The target is the lysozyme inhibitor LprI-like N-terminal domain-containing protein from Sphingomonadaceae.

Target sequence: MSLMLMLAAVSVSPDCKNTSVQAELNDCAHSEFLKADRALNAQWKTTLRLFRERSPDDEARLRAAQRAWLTFRDAECEARWPFDLGVSLDKMLHINCLTNLTIERTEMLAELAKDI

Starting nanobody, numbered sequentially rather than by an antibody scheme: QVQLVESGGGLVQAGGSLRLSCAASGFDFDFSTFYWYRQAPGKEREWVAAIIITIDVTRYADSVKGRFTISRDNAKNTVYLQMNSLKPEDTAVYYCNVIYTEEGGGYHDYWGQGTQVTVSA

Nothing here is measured in the laboratory: structures and outcomes alike are computed predictions.

## Design 1: Y35V+D109S

Predicted affinity rises with Y35V+D109S, and this design becomes the template. In CDR1, Tyr35 only grazes the target's Phe83, whereas Val35 packs against Leu85 in the same target loop. Position 109, in CDR3, makes no lasting contact either way, and the binder's Thr54 loses its hydrogen bond to Asp74. A compact hydrophobic residue may fit this loop better, although neither mutation is tested alone.

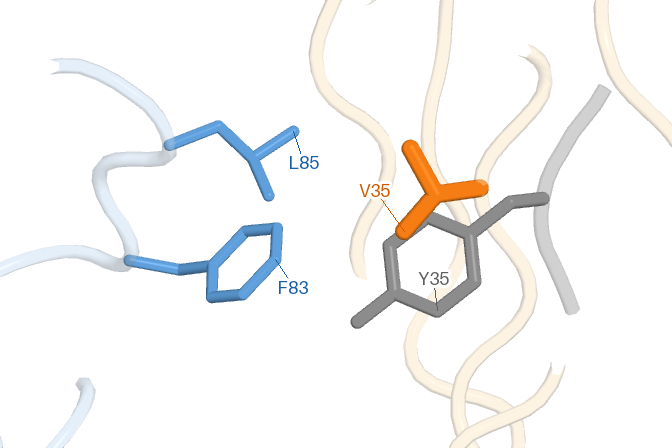
Y35V beside Phe83 and Leu85, with the old side chain gray, the new one orange and target residues blue. These views use one predicted model apiece and draw its polar contacts as dashes; the description keeps to bonds found in a majority of the models.

## Design 2: F31Y+R59N

The calculation strongly disfavors F31Y+R59N, which yields no reliable complex. In the template, Phe31 of CDR1 rests on the target's Arg67 and Leu70. Arg59 of CDR2 forms a salt bridge with Glu78, packs against Phe83 and hydrogen-bonds to its backbone. Asparagine lacks arginine's charge and reach, while tyrosine adds a hydroxyl that needs room; either could be responsible.

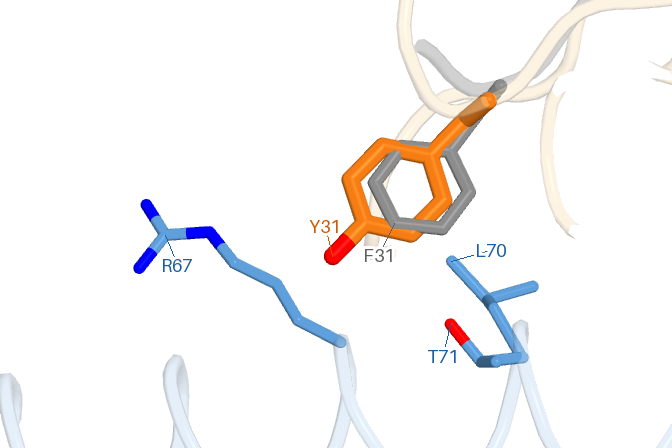
F31Y with the target's Arg67, Leu70 and Thr71.

## Design 3: D28E+R59P

Computed binding goes down sharply for D28E+R59P, and the model cannot place the binder with confidence. Asp28 in CDR1 pairs with the target's Arg67, and glutamate keeps that charge on a longer side chain. Proline cannot reproduce Arg59's salt bridge and may distort the backbone, making it the likelier, though unproven, cause.

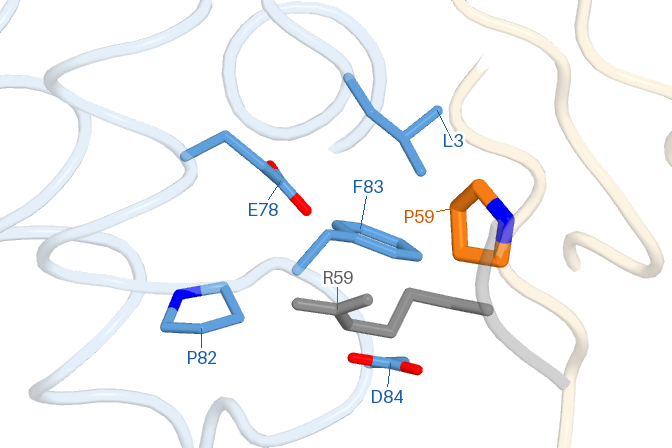
R59P near the target's Glu78, Pro82 and Phe83.

## Design 4: V57Y+G104A

With V57Y+G104A, predicted affinity is far lower and the binding mode is uncertain. The template's Val57, in CDR2, packs against the target's Glu78, while Gly104, in CDR3, forms a backbone-to-backbone hydrogen bond with Asn41. Both mutations add bulk, so crowding at either site is plausible.

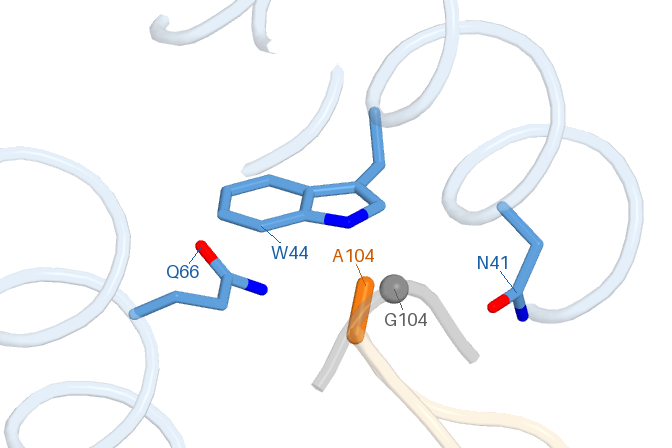
G104A among the target's Asn41, Trp44 and Gln66.

## Design 5: G104N

G104N alone is expected to reduce affinity greatly, again leaving no dependable structure. Bonding to the backbone of the target's Asn41 brings the binder close to that helix. Glycine may permit this approach through its small size or its unusual backbone freedom.

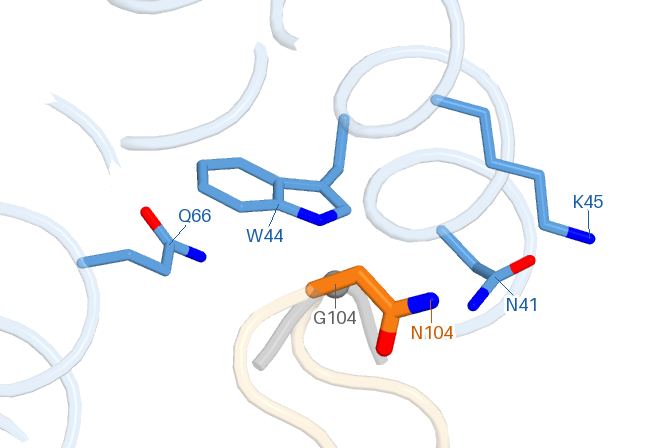
G104N with the target's Asn41, Trp44, Lys45 and Gln66.

## Design 6: G105S

Predicted affinity falls steeply with G105S, the next position in CDR3. Gly105 merely brushes the target's Asp37, Leu40 and Asn41, and the serine variant has no trustworthy pose. Such light contacts do not explain the loss, which may reflect the loop's shape.

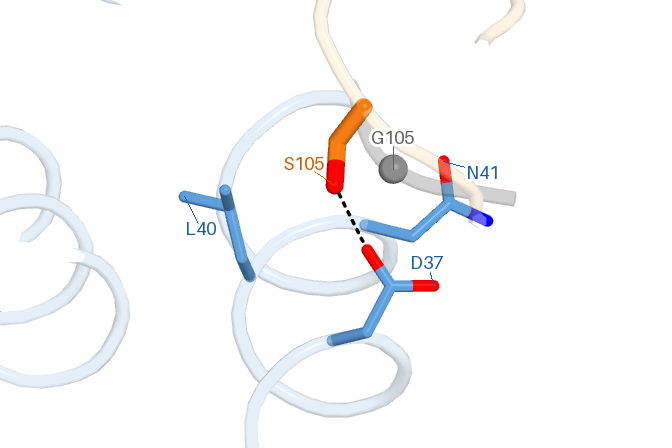
G105S beside the target's Asp37, Leu40 and Asn41.

## Design 7: T54D+G105S

T54D+G105S is also heavily disfavored by the calculation, with no convincing complex. Thr54 in CDR2 packs against the target's Thr71, and aspartate would bring a negative charge near Asp74. Since G105S alone already causes a large predicted loss, the effect of T54D remains unknown.

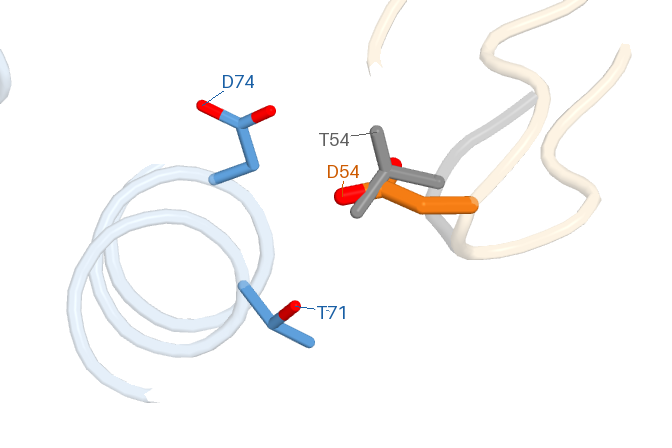
T54D near the target's Thr71 and Asp74, with the variant laid onto the template's pose.

## Design 8: I52K

Computed binding goes up with I52K in CDR2, making this the new template. Ile52 packs against the target's Phe83; lysine keeps that contact, adds packing on Asp74 and hydrogen-bonds to His94. Its hydrocarbon stem can apparently stand in for isoleucine, while its positive tip should suit the acidic surroundings.

Elsewhere, the binder's Thr54 regains its hydrogen bond to Asp74, and Asp30 gains a salt bridge with Arg67. CDR3 gives up some packing on the target's His30, Leu34 and Trp44.

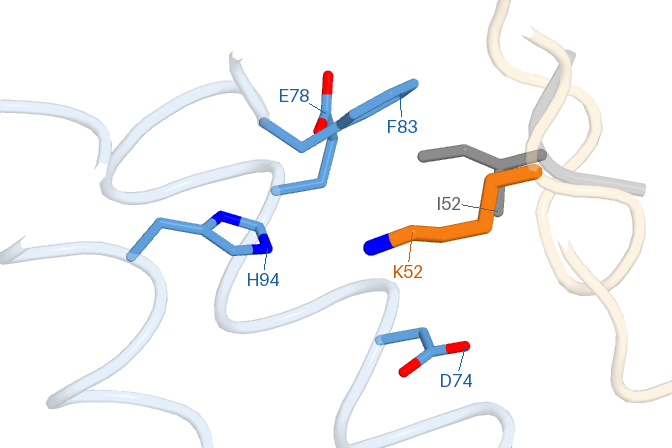
I52K among the target's Asp74, Glu78, Phe83 and His94.

## Design 9: Y107R

Y107R leaves predicted affinity about the same, and the template stands. Tyr107 in CDR3 packs on the target's Phe33 and Asp37 and hydrogen-bonds to Arg73. Arginine instead lies along His30, Phe33 and Leu34, while keeping the backbone hydrogen bond to Asp37. The new packing may offset the lost contacts.

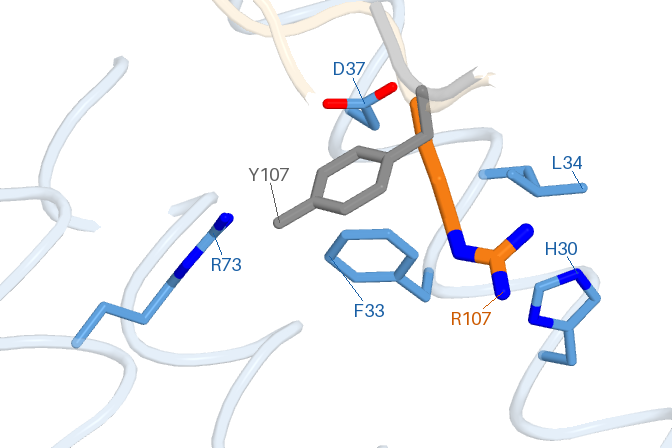
Y107R with the target's His30, Phe33, Leu34, Asp37 and Arg73.

## Design 10: E103G+Y107G

Predicted affinity is lower for E103G+Y107G. Glu103 in CDR3 supplies salt bridges to the target's Arg63 and Arg67 and a backbone hydrogen bond to Gln66; these vanish along with Tyr107's packing, and both glycines make only glancing contact. The binder's Gly104 trades its backbone-to-backbone bond with Asn41 for a bond to Gln66, and Asp30 releases Arg67. Lost charge pairing, lost packing and a looser loop could all contribute.

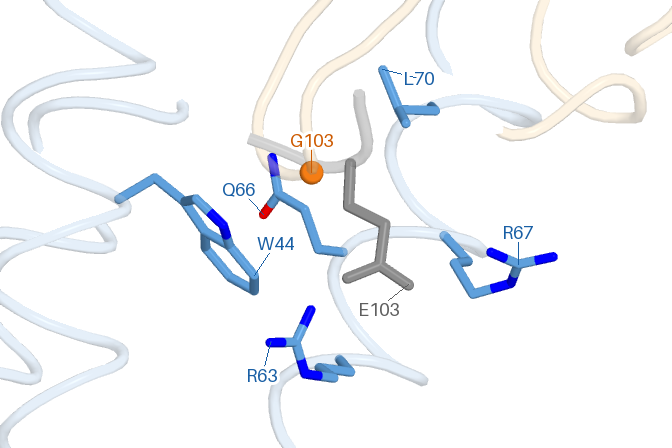
E103G with the target's Trp44, Arg63, Gln66 and Arg67.

## Design 11: G104N

On the template containing Lys52, G104N again makes computed binding go down sharply. Glycine's hydrogen bonds to the target's Asn41 give way to faint contact with Asn41 and Trp44. The neighboring Glu103 also loses its hold on Gln66 and Arg67, suggesting that the added side chain displaces this stretch of CDR3.

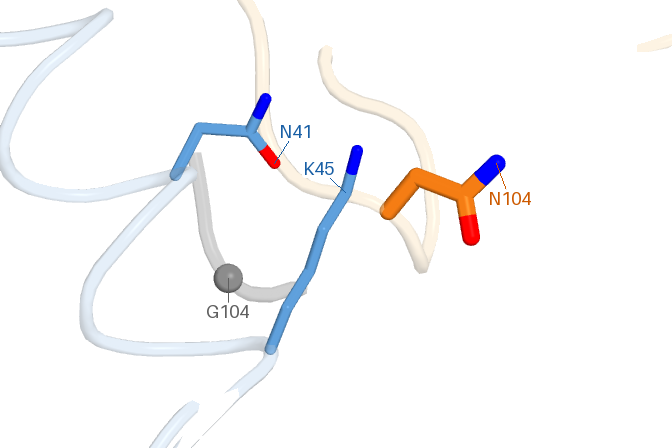
G104N near the target's Asn41 and Lys45, with the old binder laid onto the new pose.

## Design 12: G106A

The calculation is essentially indifferent to G106A, and the mutation is not retained. Alanine preserves this CDR3 position's backbone hydrogen bond to the target's Asp37, and the binder's Glu103 regains packing on Trp44. Evidently the bond does not require glycine.

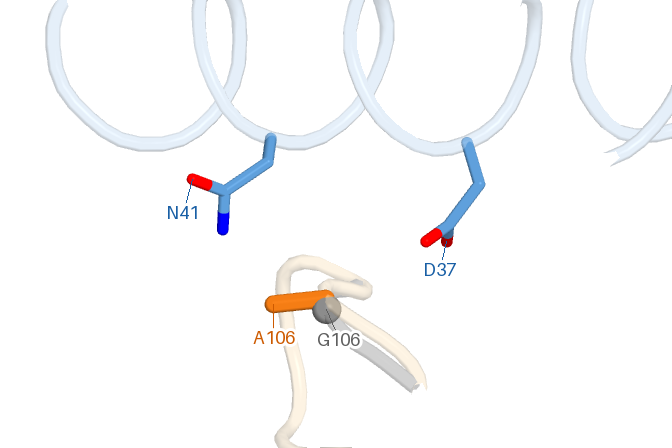
G106A beside the target's Asp37 and Asn41.

## Design 13: G104T

G104T is expected to reduce affinity severely. Threonine loses glycine's bonds to the target's Asn41 and makes no persistent contact of its own. The binder's Glu103 loses its salt bridge to Arg67, and Tyr107 shifts its side-chain contacts from Asp37 and Arg73 toward His30 and Leu34. Like asparagine, threonine seems incompatible with the loop's close approach.

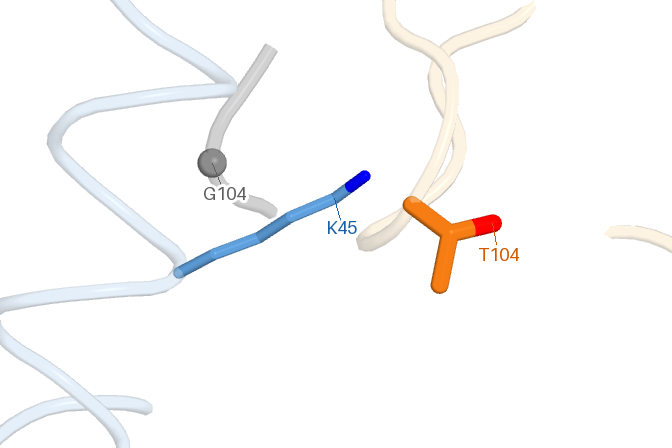
G104T near the target's Lys45, with the old binder laid onto the new pose.

## Design 14: G106L

Predicted affinity holds roughly steady with G106L, so the template is unchanged. Leucine keeps the backbone bond to the target's Asp37 and adds packing on Asn41, while the binder's Asp30 loses its salt bridge to Arg67. Together with the alanine result, this suggests spare room that brings no net benefit when filled.

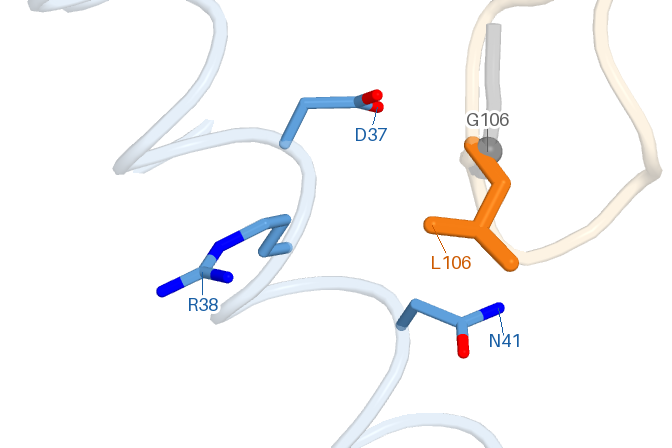
G106L with the target's Asp37, Arg38 and Asn41.

## Design 15: D28K+V57L

For D28K+V57L, predicted affinity falls by a wide margin. Lys28 replaces a salt bridge with a positive charge close to the target's Arg67, and the binder's Asp30 loses its bridge there too. Leu57 keeps valine's contact with Glu78 but not with Phe83, while Lys52 trades packing on Asp74 for a salt bridge to Glu78. Repulsion is a reasonable explanation, but V57L may share the responsibility.

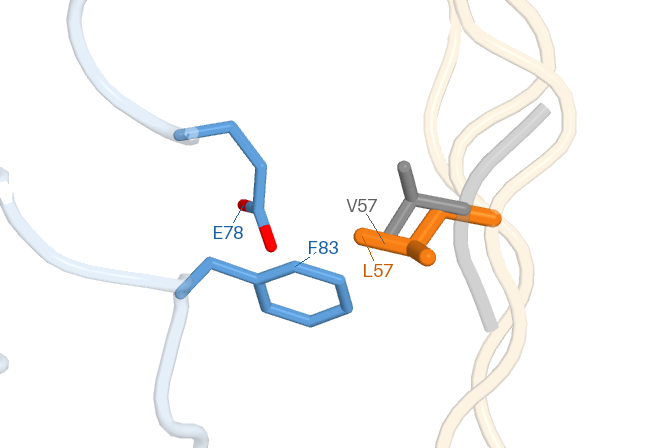
V57L beside the target's Glu78 and Phe83.

## Design 16: G105S

G105S is disfavored by the calculation on this template too, though less severely than before. Serine improves on glycine's slight contacts, packing against the target's Leu40 and Asn41 and hydrogen-bonding to Asn41. However, the binder's Glu103 loses its interactions with Gln66 and Arg67. The local gain appears to come at the expense of the loop's wider fit.

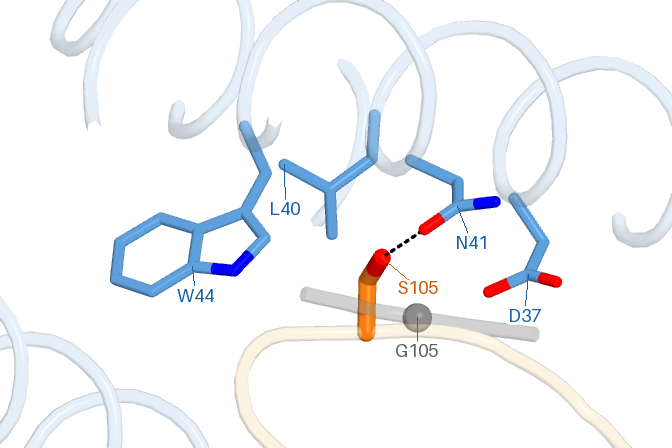
G105S among the target's Asp37, Leu40, Asn41 and Trp44.

## The final design and the target's preferences

Design 8 is the best overall, carrying Y35V+I52K+D109S. Its interface is modelled with confidence, and its predicted affinity is far higher than that of the starting nanobody.

Final sequence: QVQLVESGGGLVQAGGSLRLSCAASGFDFDFSTFVWYRQAPGKEREWVAAIKITIDVTRYADSVKGRFTISRDNAKNTVYLQMNSLKPEDTAVYYCNVIYTEEGGGYHSYWGQGTQVTVSA

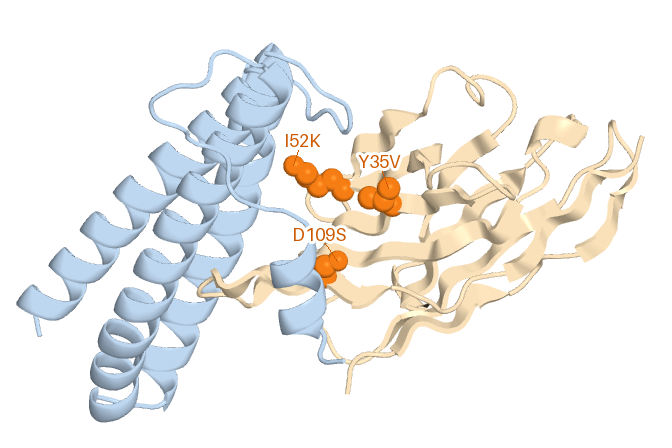
The final complex, with the target pale blue, the binder pale orange and side chains that differ from the start as orange spheres.

The predictions favor acidic binder residues at 28, 30 and 103, facing the target's Arg67 and, for Glu103, Arg63. They favor long basic residues, Lys52 and Arg59, at the patch formed by Asp74, Glu78, Phe83 and His94, although Arg59 is never mutated alone. Hydrophobic packing completes the modelled interface: the binder's Val35 and framework Trp47 meet Leu85, Ala50 and Val57 meet Phe83, and Phe31 meets Leu70.

Along the target helix bearing Asp37 and Asn41, the calculation favors glycine at binder positions 104 and 105. Position 106 tolerates alanine or leucine, and 107 accepts tyrosine or arginine against Phe33. The changes to avoid, by these predictions, are added side chains at 104 or 105 and, less certainly because they come paired with other mutations, a positive charge at 28, the loss of Arg59, or glycine at both 103 and 107.